# Fitting an antibody to a DUF3012 domain

A single tryptophan sits on a helix of our target, a DUF3012 domain-containing protein from Crocinitomicaceae. That helix and the neighboring strands and loops form the site for an antibody Fv. Every structure and outcome here reflects a model's prediction of the interface, and none comes from the bench.

Target sequence: MKKVILIAAVSMLALASCKKDYTCECTIDSEVYTYELKDVKKSDAKDACDAVGASWILAGGSCDFN

Starting antibody: VH: EVQLVESGGGLVQPGGSLRLSCEASEITLSDYNLNWVRQAPGKGLEWVSIINVDGLTGYADSVKGRFTISRDNSKNTMYLQMNSLRAEDTAVYYCARASRRTGLDFWGQGTLVTVSS VL: QSVLTQPPSVSAAPGQKVTISCSGSSSNTGLIFVSWYQQLPGTAPKLLIYDTKPYSSGIPDRFSGSKSGTSATLGITGLQTGDEADYYCGTYDFVNARTVFGGGTKLTVL

Here is the predicted structure of the unmutated complex.
């Protein structure tokens, strides 16, 4: 299992390079809303969460990237 | 009763400038997000701008780069500086307070801005 | 232009019930918090419904709201002639950092 995962991880890094599922969990007035960021680079997912987070902050909320 | 009062509207030529004021009484503006909303004659509501409690701002695309929202908490007053005015900016301009950061629960009576040659 | 779609007009007799719809696009915004505003002729808008409930105790409980996905509904029961007004839905678009309003619905009580 670890040996197969290592080979697959190297292949995924070469082809899709760091693509995974991430979440951006946003809160305002004790309400929670979760954006699901599927099959994307971590850097792109974080940039998207930061961008939407700025919009939530403007309205008085906040977002957490996971 | 009336807690938000707009002023500074008037007749201006295209390319001109106006500064709108919104003064509050009996409520404290510093604790709230503040908005400008406009309504062209016979038309619906159009959001213009927001300034939040931390001083961060947002603008409608149609006014971005031309309008500047600001607040002076010591005067319990919000402002809208409008530059490079166009005919399509003709509207009644309302100031509005957000009670839970998104609902606009107090509105002024509005001030008319007319942009005409 | 509006991302929120409302019927341009609705009408009903005094004492009856009416609903006013507000529809967003699933590609644009979720209606996380929707508000309803009443604008009587010649006056400023007034917040009527915050999310799904009357904003304050001064607003009769015959006004109500509901929402599902990208749609919201204003319900008014026991219609009175004083309810004739324009009604707007509004929401904050958390994706685009802007408040958007529906095009408005004129209510006529006949």
């Amino acid at each position: 299992m670890k040996k197969v995962i290592l080979i697959a991880a190297v292949s995924m890094l070469a082809l899709a390079s760091c693509k995974k599922d991430y979440t951006c969990e946003c809160t305002i007035d004790s309400e929670v809303y979760t954006y699901e960021l599927k099959d994307v680079k971590k850097s792109d997912a974080k940039d998207a969460c930061d961008a939407v987070g700025a919009s939530w902050i403007l309205a008085g909320g906040s977002c957490d990237f996971n | 009763e009336v807690q938000l009062v707009e002023s500074g509207g008037g007749l201006v030529q295209p390319g001109g400038s106006l500064r709108l004021s919104c003064e509050a009484s009996e409520i404290t503006l510093s604790d709230y997000n503040l908005n400008w909303v406009r309504q062209a004659p016979g038309k619906g509501l159009e959001w213009v701008s927001i300034i939040n409690v931390d001083g961060l701002t947002g603008y409608a695309d149609s006014v971005k780069g031309r309008f500047t929202i600001s607040r002076d908490n010591s005067k319990n007053t919000m402002y809208l500086q409008m530059n490079s005015l166009r005919a399509e900016d003709t509207a009644v301009y309302y100031c509005a307070r957000a009670s839970r950061r998104t609902g606009l629960d107090f509105w002024g009576q509005g001030t008319l801005v007319t942009v005409s040659s | 232009q509006s991302v929120l779609t409302q019927p341009p007009s609705v009408s009903a007799a005094p004492g009856q019930k009416v609903t006013i719809s507000c529809s967003g696009s699933s590609s644009n915004t979720g209606l996380i918090f929707v508000s309803w505003y009443q604008q009587l002729p010649g006056t400023a808008p007034k917040l009527l419904i915050y999310d799904t409930k009357p904003y304050s105790s001064g607003i009769p409980d015959r006004f109500s709201g509901s929402k599902s996905g990208t749609s919201a509904t204003l319900g008014i029961t026991g219609l009175q002639t004083g309810d004739e007004a324009d009604y707007y839905c509004g929401t904050y678009d958390f994706v685009n950092a802007r408040t958007v309003f529906g095009g408005g619905t004129k209510l006529t009580v006949l």

Numbering runs sequentially along each chain. Initially, the heavy chain meets target I57, L58 and A59, while the light chain covers target S55 and W56 and reaches I28, E31 and Y33 on the strands. Each candidate is built on, and compared with, the best design so far, called the reference.

## Light-chain F94L

Our model suggests that F94L severely hinders recognition of the target. In the reference, this CDR-L3 phenylalanine rests against target I28 and W56, and its backbone hydrogen-bonds to S55. Leucine yields no reliable pose, so greasiness alone seems insufficient and the broad, flat ring probably matters.

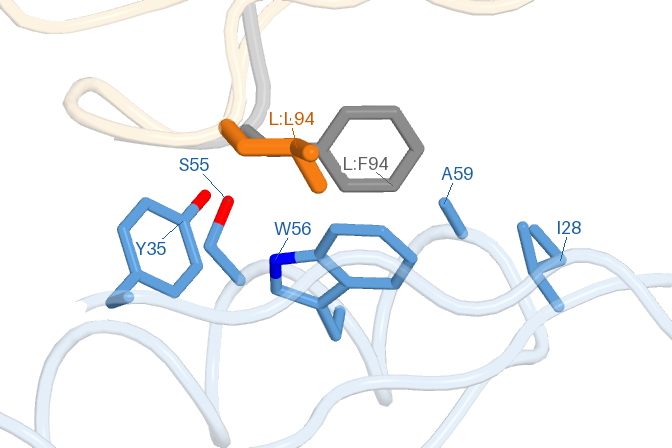
Light-chain F94L near target I28, S55 and W56, with the old side chain gray, the new one orange and target residues blue. Each close-up shows one of several predicted models, with close polar atoms joined by dashes; the text goes by what most predictions agree on, which may be fewer bonds.

## Light-chain G30D

G30D on the target: probably a wash. The CDR-L1 glycine has no stable contact, and aspartate only grazes target Y33. Small gains and losses elsewhere may cancel, as when light-chain F33 picks up target W56 and light-chain I32 lets it go.

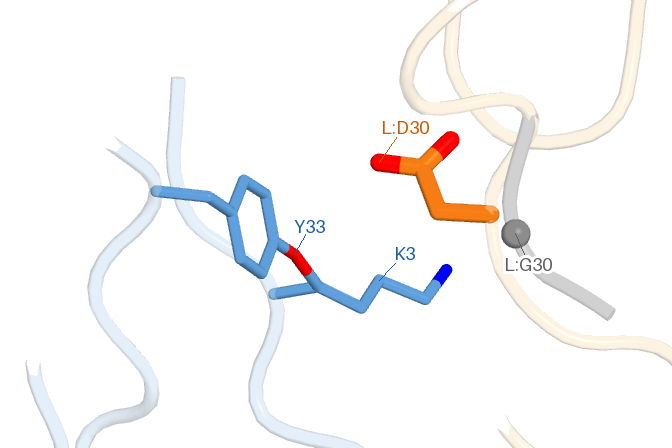
Light-chain G30D with target K3 and Y33.

## Light-chain Y92R + F94L

Y92R + F94L is predicted to weaken binding drastically. Y92, also in CDR-L3, normally hydrogen-bonds to target S55 and lies against A59. The model cannot place this candidate confidently, but F94L does that alone, so we learn little about arginine.

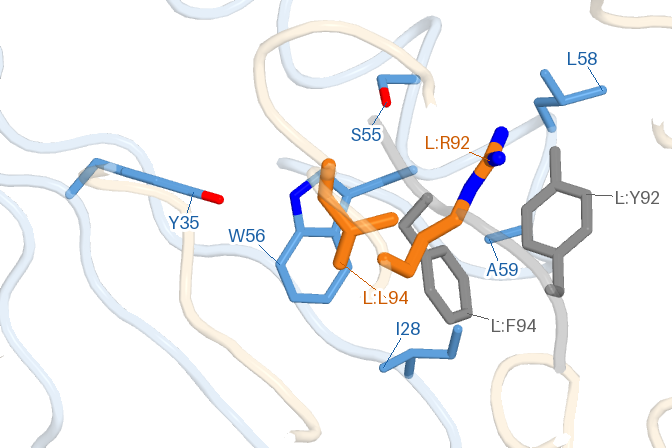
Light-chain Y92R + F94L near target S55, W56 and A59.

## Light-chain F33Y + Y92I + F94V

F33Y + Y92I + F94V is expected to render the antibody far less potent at binding. It alters the CDR-L1 ring that meets target I28 and E31 and removes both CDR-L3 rings. No convincing pose remains. Losing F94 is a plausible cause, though the substitutions cannot be separated.

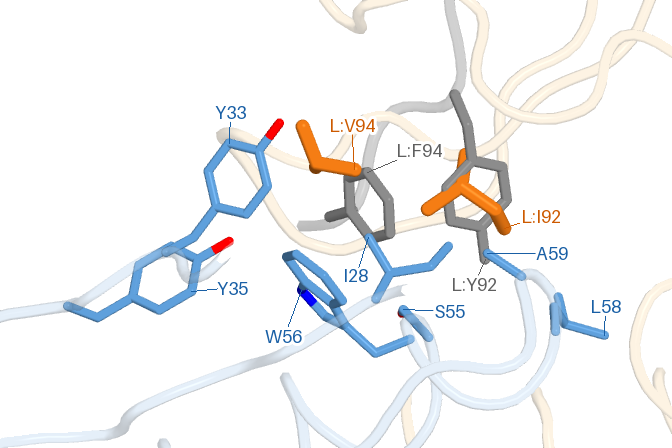
Light-chain Y92I and F94V near target I28, S55, W56 and A59.

## Light-chain A97P

The model suggests that A97P hinders recognition. This CDR-L3 alanine touches target S55 and hydrogen-bonds to it through the backbone. Proline keeps the touch but loses the bond, and light-chain Y92 also loses a hydrogen bond to S55. Proline's rigidity and missing amide hydrogen are likely reasons.

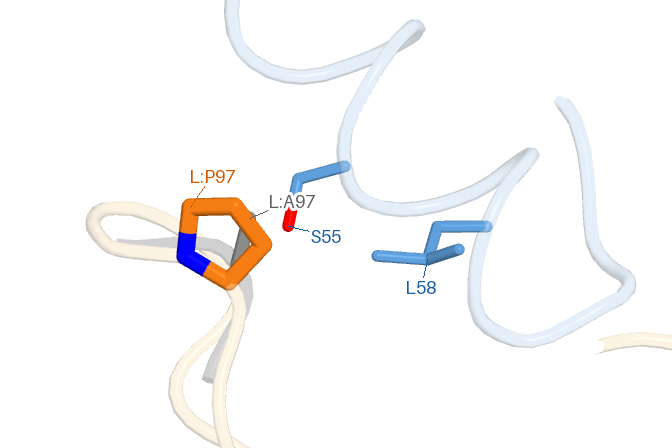
Light-chain A97P beside target S55 and L58.

## Heavy-chain N33D + light-chain D93G

For N33D + D93G, the forecast is a large impairment. In the reference, N33 of CDR-H1 hydrogen-bonds to the backbone of target A59, and D93 of CDR-L3 brushes S55. The candidate has no dependable pose. A charge beside the nonpolar A59 could be responsible, as could a looser CDR-L3.

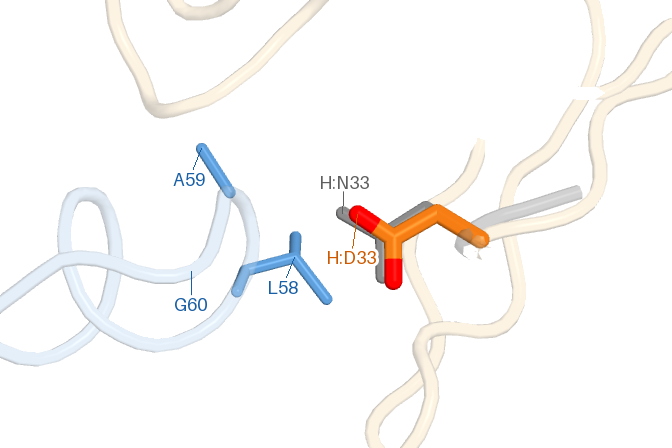
Heavy-chain N33D near target L58, A59 and G60.

## Light-chain F94Y

F94Y is predicted to weaken binding. Tyrosine preserves the backbone hydrogen bond to target S55 and the packing against W56, but loses I28. The ring apparently holds the pose in a way leucine cannot, while the added hydroxyl may fit this nonpolar patch poorly.

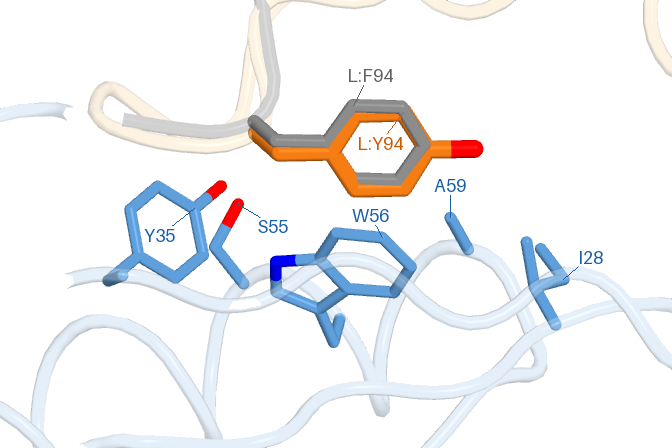
Light-chain F94Y with target I28, S55 and W56.

## Light-chain F94P

F94P renders the antibody much less potent at binding, by the model's estimate. Proline removes the ring that meets target I28 and W56 and constrains the backbone that bonds to S55. As with leucine, no trustworthy pose emerges.

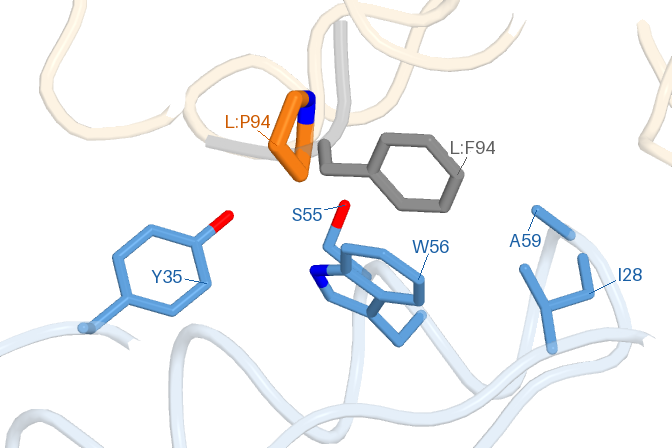
Light-chain F94P near target I28, S55 and W56.

## Heavy-chain G58S + R101G + light-chain Y92N

Our model suggests that G58S + R101G + Y92N hinders recognition. The two heavy-chain positions, in CDR-H2 and CDR-H3, make only glancing contacts before and after. Asparagine at light-chain 92 gives up tyrosine's hydrogen bonds to target S55 and hardly reaches A59. Light-chain D51 also comes close to the like-charged target E31. Either lost packing or repulsion could contribute.

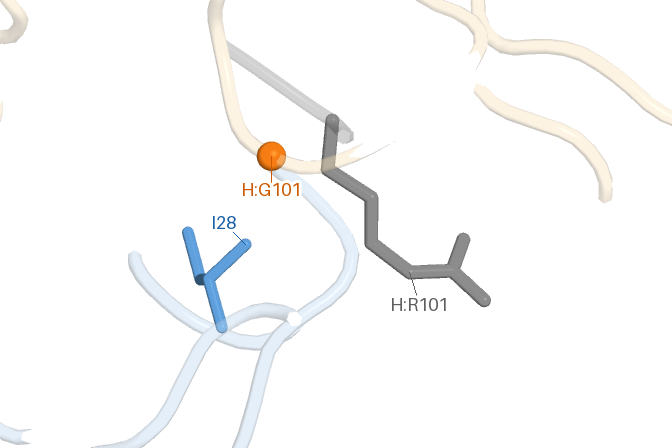
Heavy-chain R101G near target I28.

## Heavy-chain N52L

N52L on the target: probable severe impairment. This CDR-H2 asparagine hydrogen-bonds to the backbone of target I57 and L58 and nestles against L58. Leucine is similar in size but cannot make those bonds, and no credible pose is found. The amide seems to anchor this end of the helix.

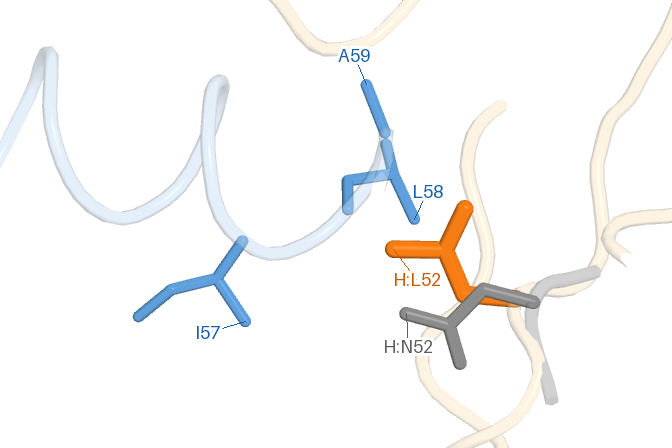
Heavy-chain N52L near target I57, L58 and A59.

## Heavy-chain R101K + light-chain G30D

R101K + G30D is predicted to improve binding. Where arginine only skims target I28, lysine lies along D29 and E31, forms a salt bridge with E31 and hydrogen-bonds to D29 through the backbone. Light-chain D30 now hydrogen-bonds to target Y33. Because G30D alone is neutral, the gain probably needs the lysine, either by itself or with the aspartate. Both substitutions enter the reference.

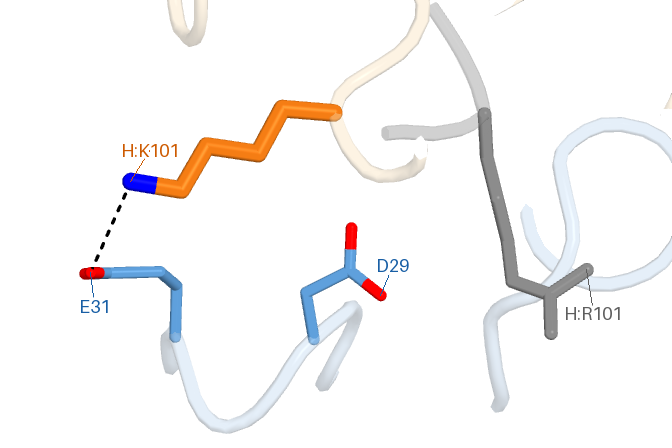
Heavy-chain R101K with target D29 and E31.

## Heavy-chain N33Q + I50L + G58R

N33Q + I50L + G58R is expected to leave the antibody far less potent at binding. In the reference, N33 bonds to target A59, I50 of CDR-H2 presses against L58, and G58 lies just within reach of L58. The model finds no reliable pose. Crowding is conceivable, but no single substitution can be blamed.

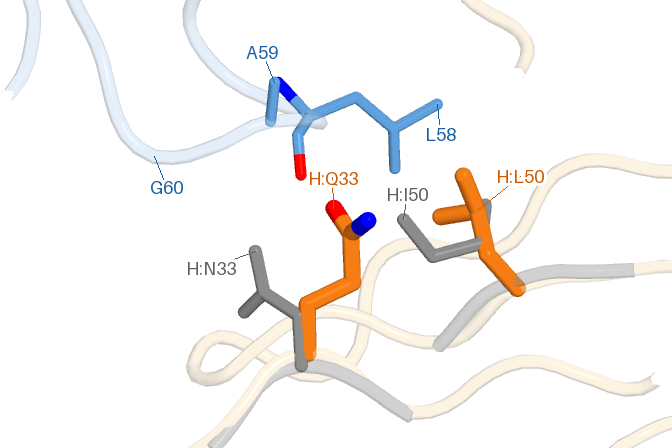
Heavy-chain N33Q + I50L near target L58, A59 and G60.

## Heavy-chain N33I

The model suggests that N33I enhances recognition. Isoleucine trades the hydrogen bond to the backbone of target A59 for packing against that residue, and heavy-chain N52 loses its bond to L58. Nonpolar contact with the alanine evidently outweighs those losses. N33I joins the reference.

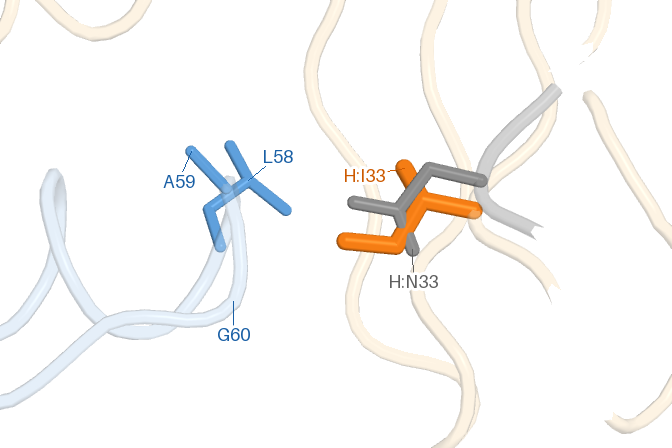
Heavy-chain N33I beside target L58, A59 and G60.

## Heavy-chain L56I + light-chain Y92F

L56I + Y92F on the target: likely no net change. Isoleucine in CDR-H2 turns a faint contact with target L58 into real packing. Phenylalanine loses tyrosine's hydrogen bonds to S55 but lies against L58 and A59, and light-chain F33 and F94 gain contacts too. The extra packing may simply offset the lost bonds. Neither substitution is kept here.

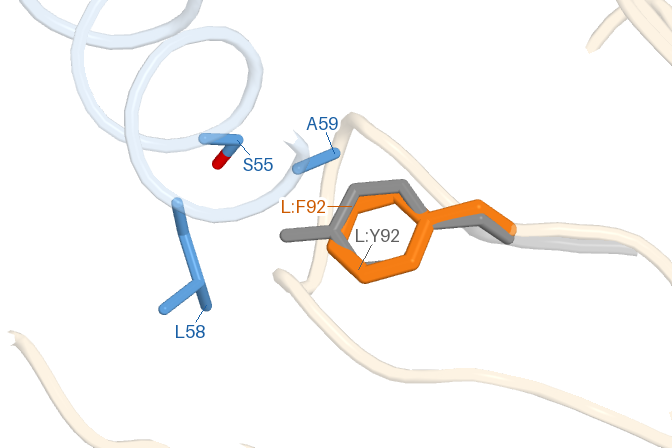
Light-chain Y92F with target S55, L58 and A59.

## Heavy-chain R100G + light-chain Y92F + V95I

R100G + Y92F + V95I is predicted to improve binding. Heavy-chain 100 in CDR-H3 stays marginal near target D29, as does light-chain 95 in CDR-L3 near V52 and S55. F92 again drops the S55 hydrogen bonds and retains A59. Light-chain F33 gains target W56 and light-chain F94 gains A59, while heavy-chain K101 loses its backbone bond to D29. Similar packing gains accompany the previous, neutral candidate, so the contacts do not clearly explain the improvement. All three substitutions carry forward.

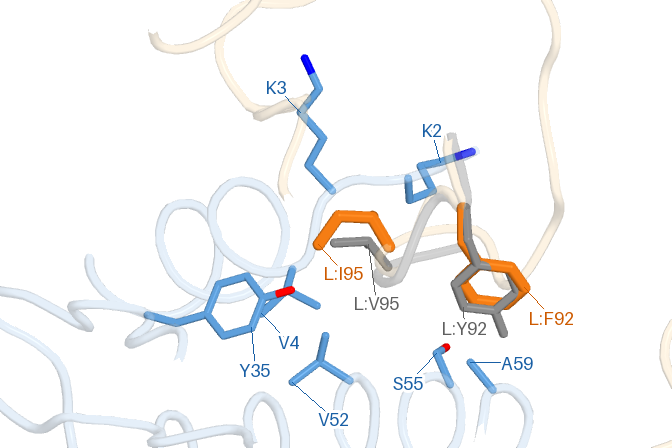
Light-chain Y92F + V95I near target V52, S55 and A59.

## Heavy-chain V53T + G58A

V53T + G58A is expected to make the antibody neither more nor less potent at binding. In CDR-H2, position 53 has no lasting contact as either residue, and position 58 still only brushes target L58. Light-chain A97 slips off S55 without evident cost. The reference stands.

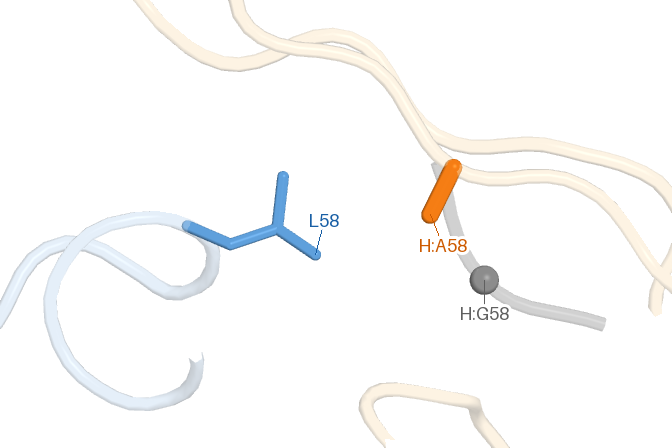
Heavy-chain G58A near target L58.

## Heavy-chain A98F

Our model suggests that A98F does not appreciably affect recognition. The CDR-H3 alanine makes no consistent contact, whereas phenylalanine reaches target A59, and light-chain F94 regains I28. A59 is already well covered, which may be why another ring adds little. A98F is not kept.

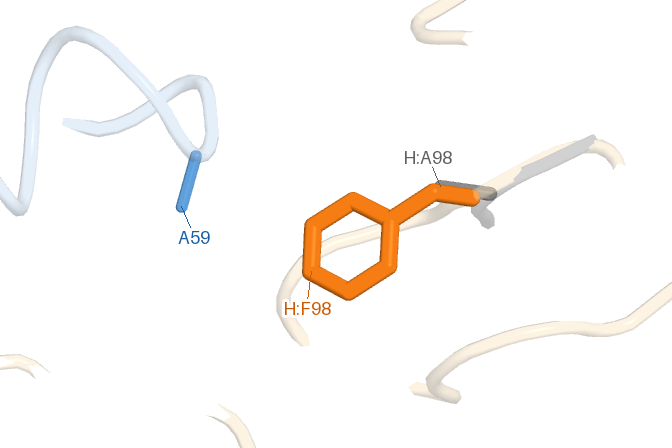
Heavy-chain A98F beside target A59.

## The resulting design

The best design carries heavy-chain N33I + R100G + R101K and light-chain G30D + Y92F + V95I. It is predicted to bind far better than the starting antibody, and the model is confident in its interface.

Final antibody: VH: EVQLVESGGGLVQPGGSLRLSCEASEITLSDYILNWVRQAPGKGLEWVSIINVDGLTGYADSVKGRFTISRDNSKNTMYLQMNSLRAEDTAVYYCARASGKTGLDFWGQGTLVTVSS VL: QSVLTQPPSVSAAPGQKVTISCSGSSSNTDLIFVSWYQQLPGTAPKLLIYDTKPYSSGIPDRFSGSKSGTSATLGITGLQTGDEADYYCGTFDFINARTVFGGGTKLTVL

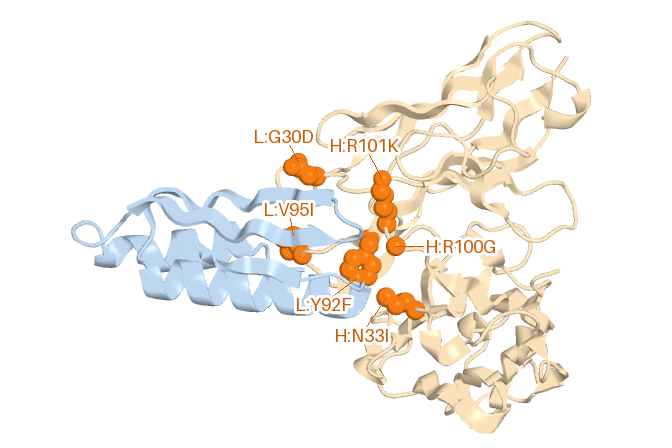
The final complex, with the target pale blue, the antibody pale orange and side chains that differ from the start as orange spheres.

## What this target wants

The predictions favor nonpolar cover over the target helix. Phenylalanine is the preferred residue among those tried at light-chain 94, where it meets W56 and A59 and bonds to S55 through its backbone. Light-chain I32 and F33 also flank W56. Heavy-chain I33 and light-chain F92 cover A59, and heavy-chain I50 covers L58.

Around this core, the model favors a few well-placed polar groups: the heavy-chain N52 amide on the backbone of target I57 and, as a pair, heavy-chain K101 opposite target E31 and light-chain D30 at target Y33.

The predictions argue against losing the ring or adding a hydroxyl at light-chain 94, against proline at light-chain 97, and against leucine at heavy-chain 52. Small nonaromatic or charged residues at light-chain 92 also look risky, though they appear only in combinations. Extra contact by itself, as at heavy-chain 98, need not bring any predicted gain.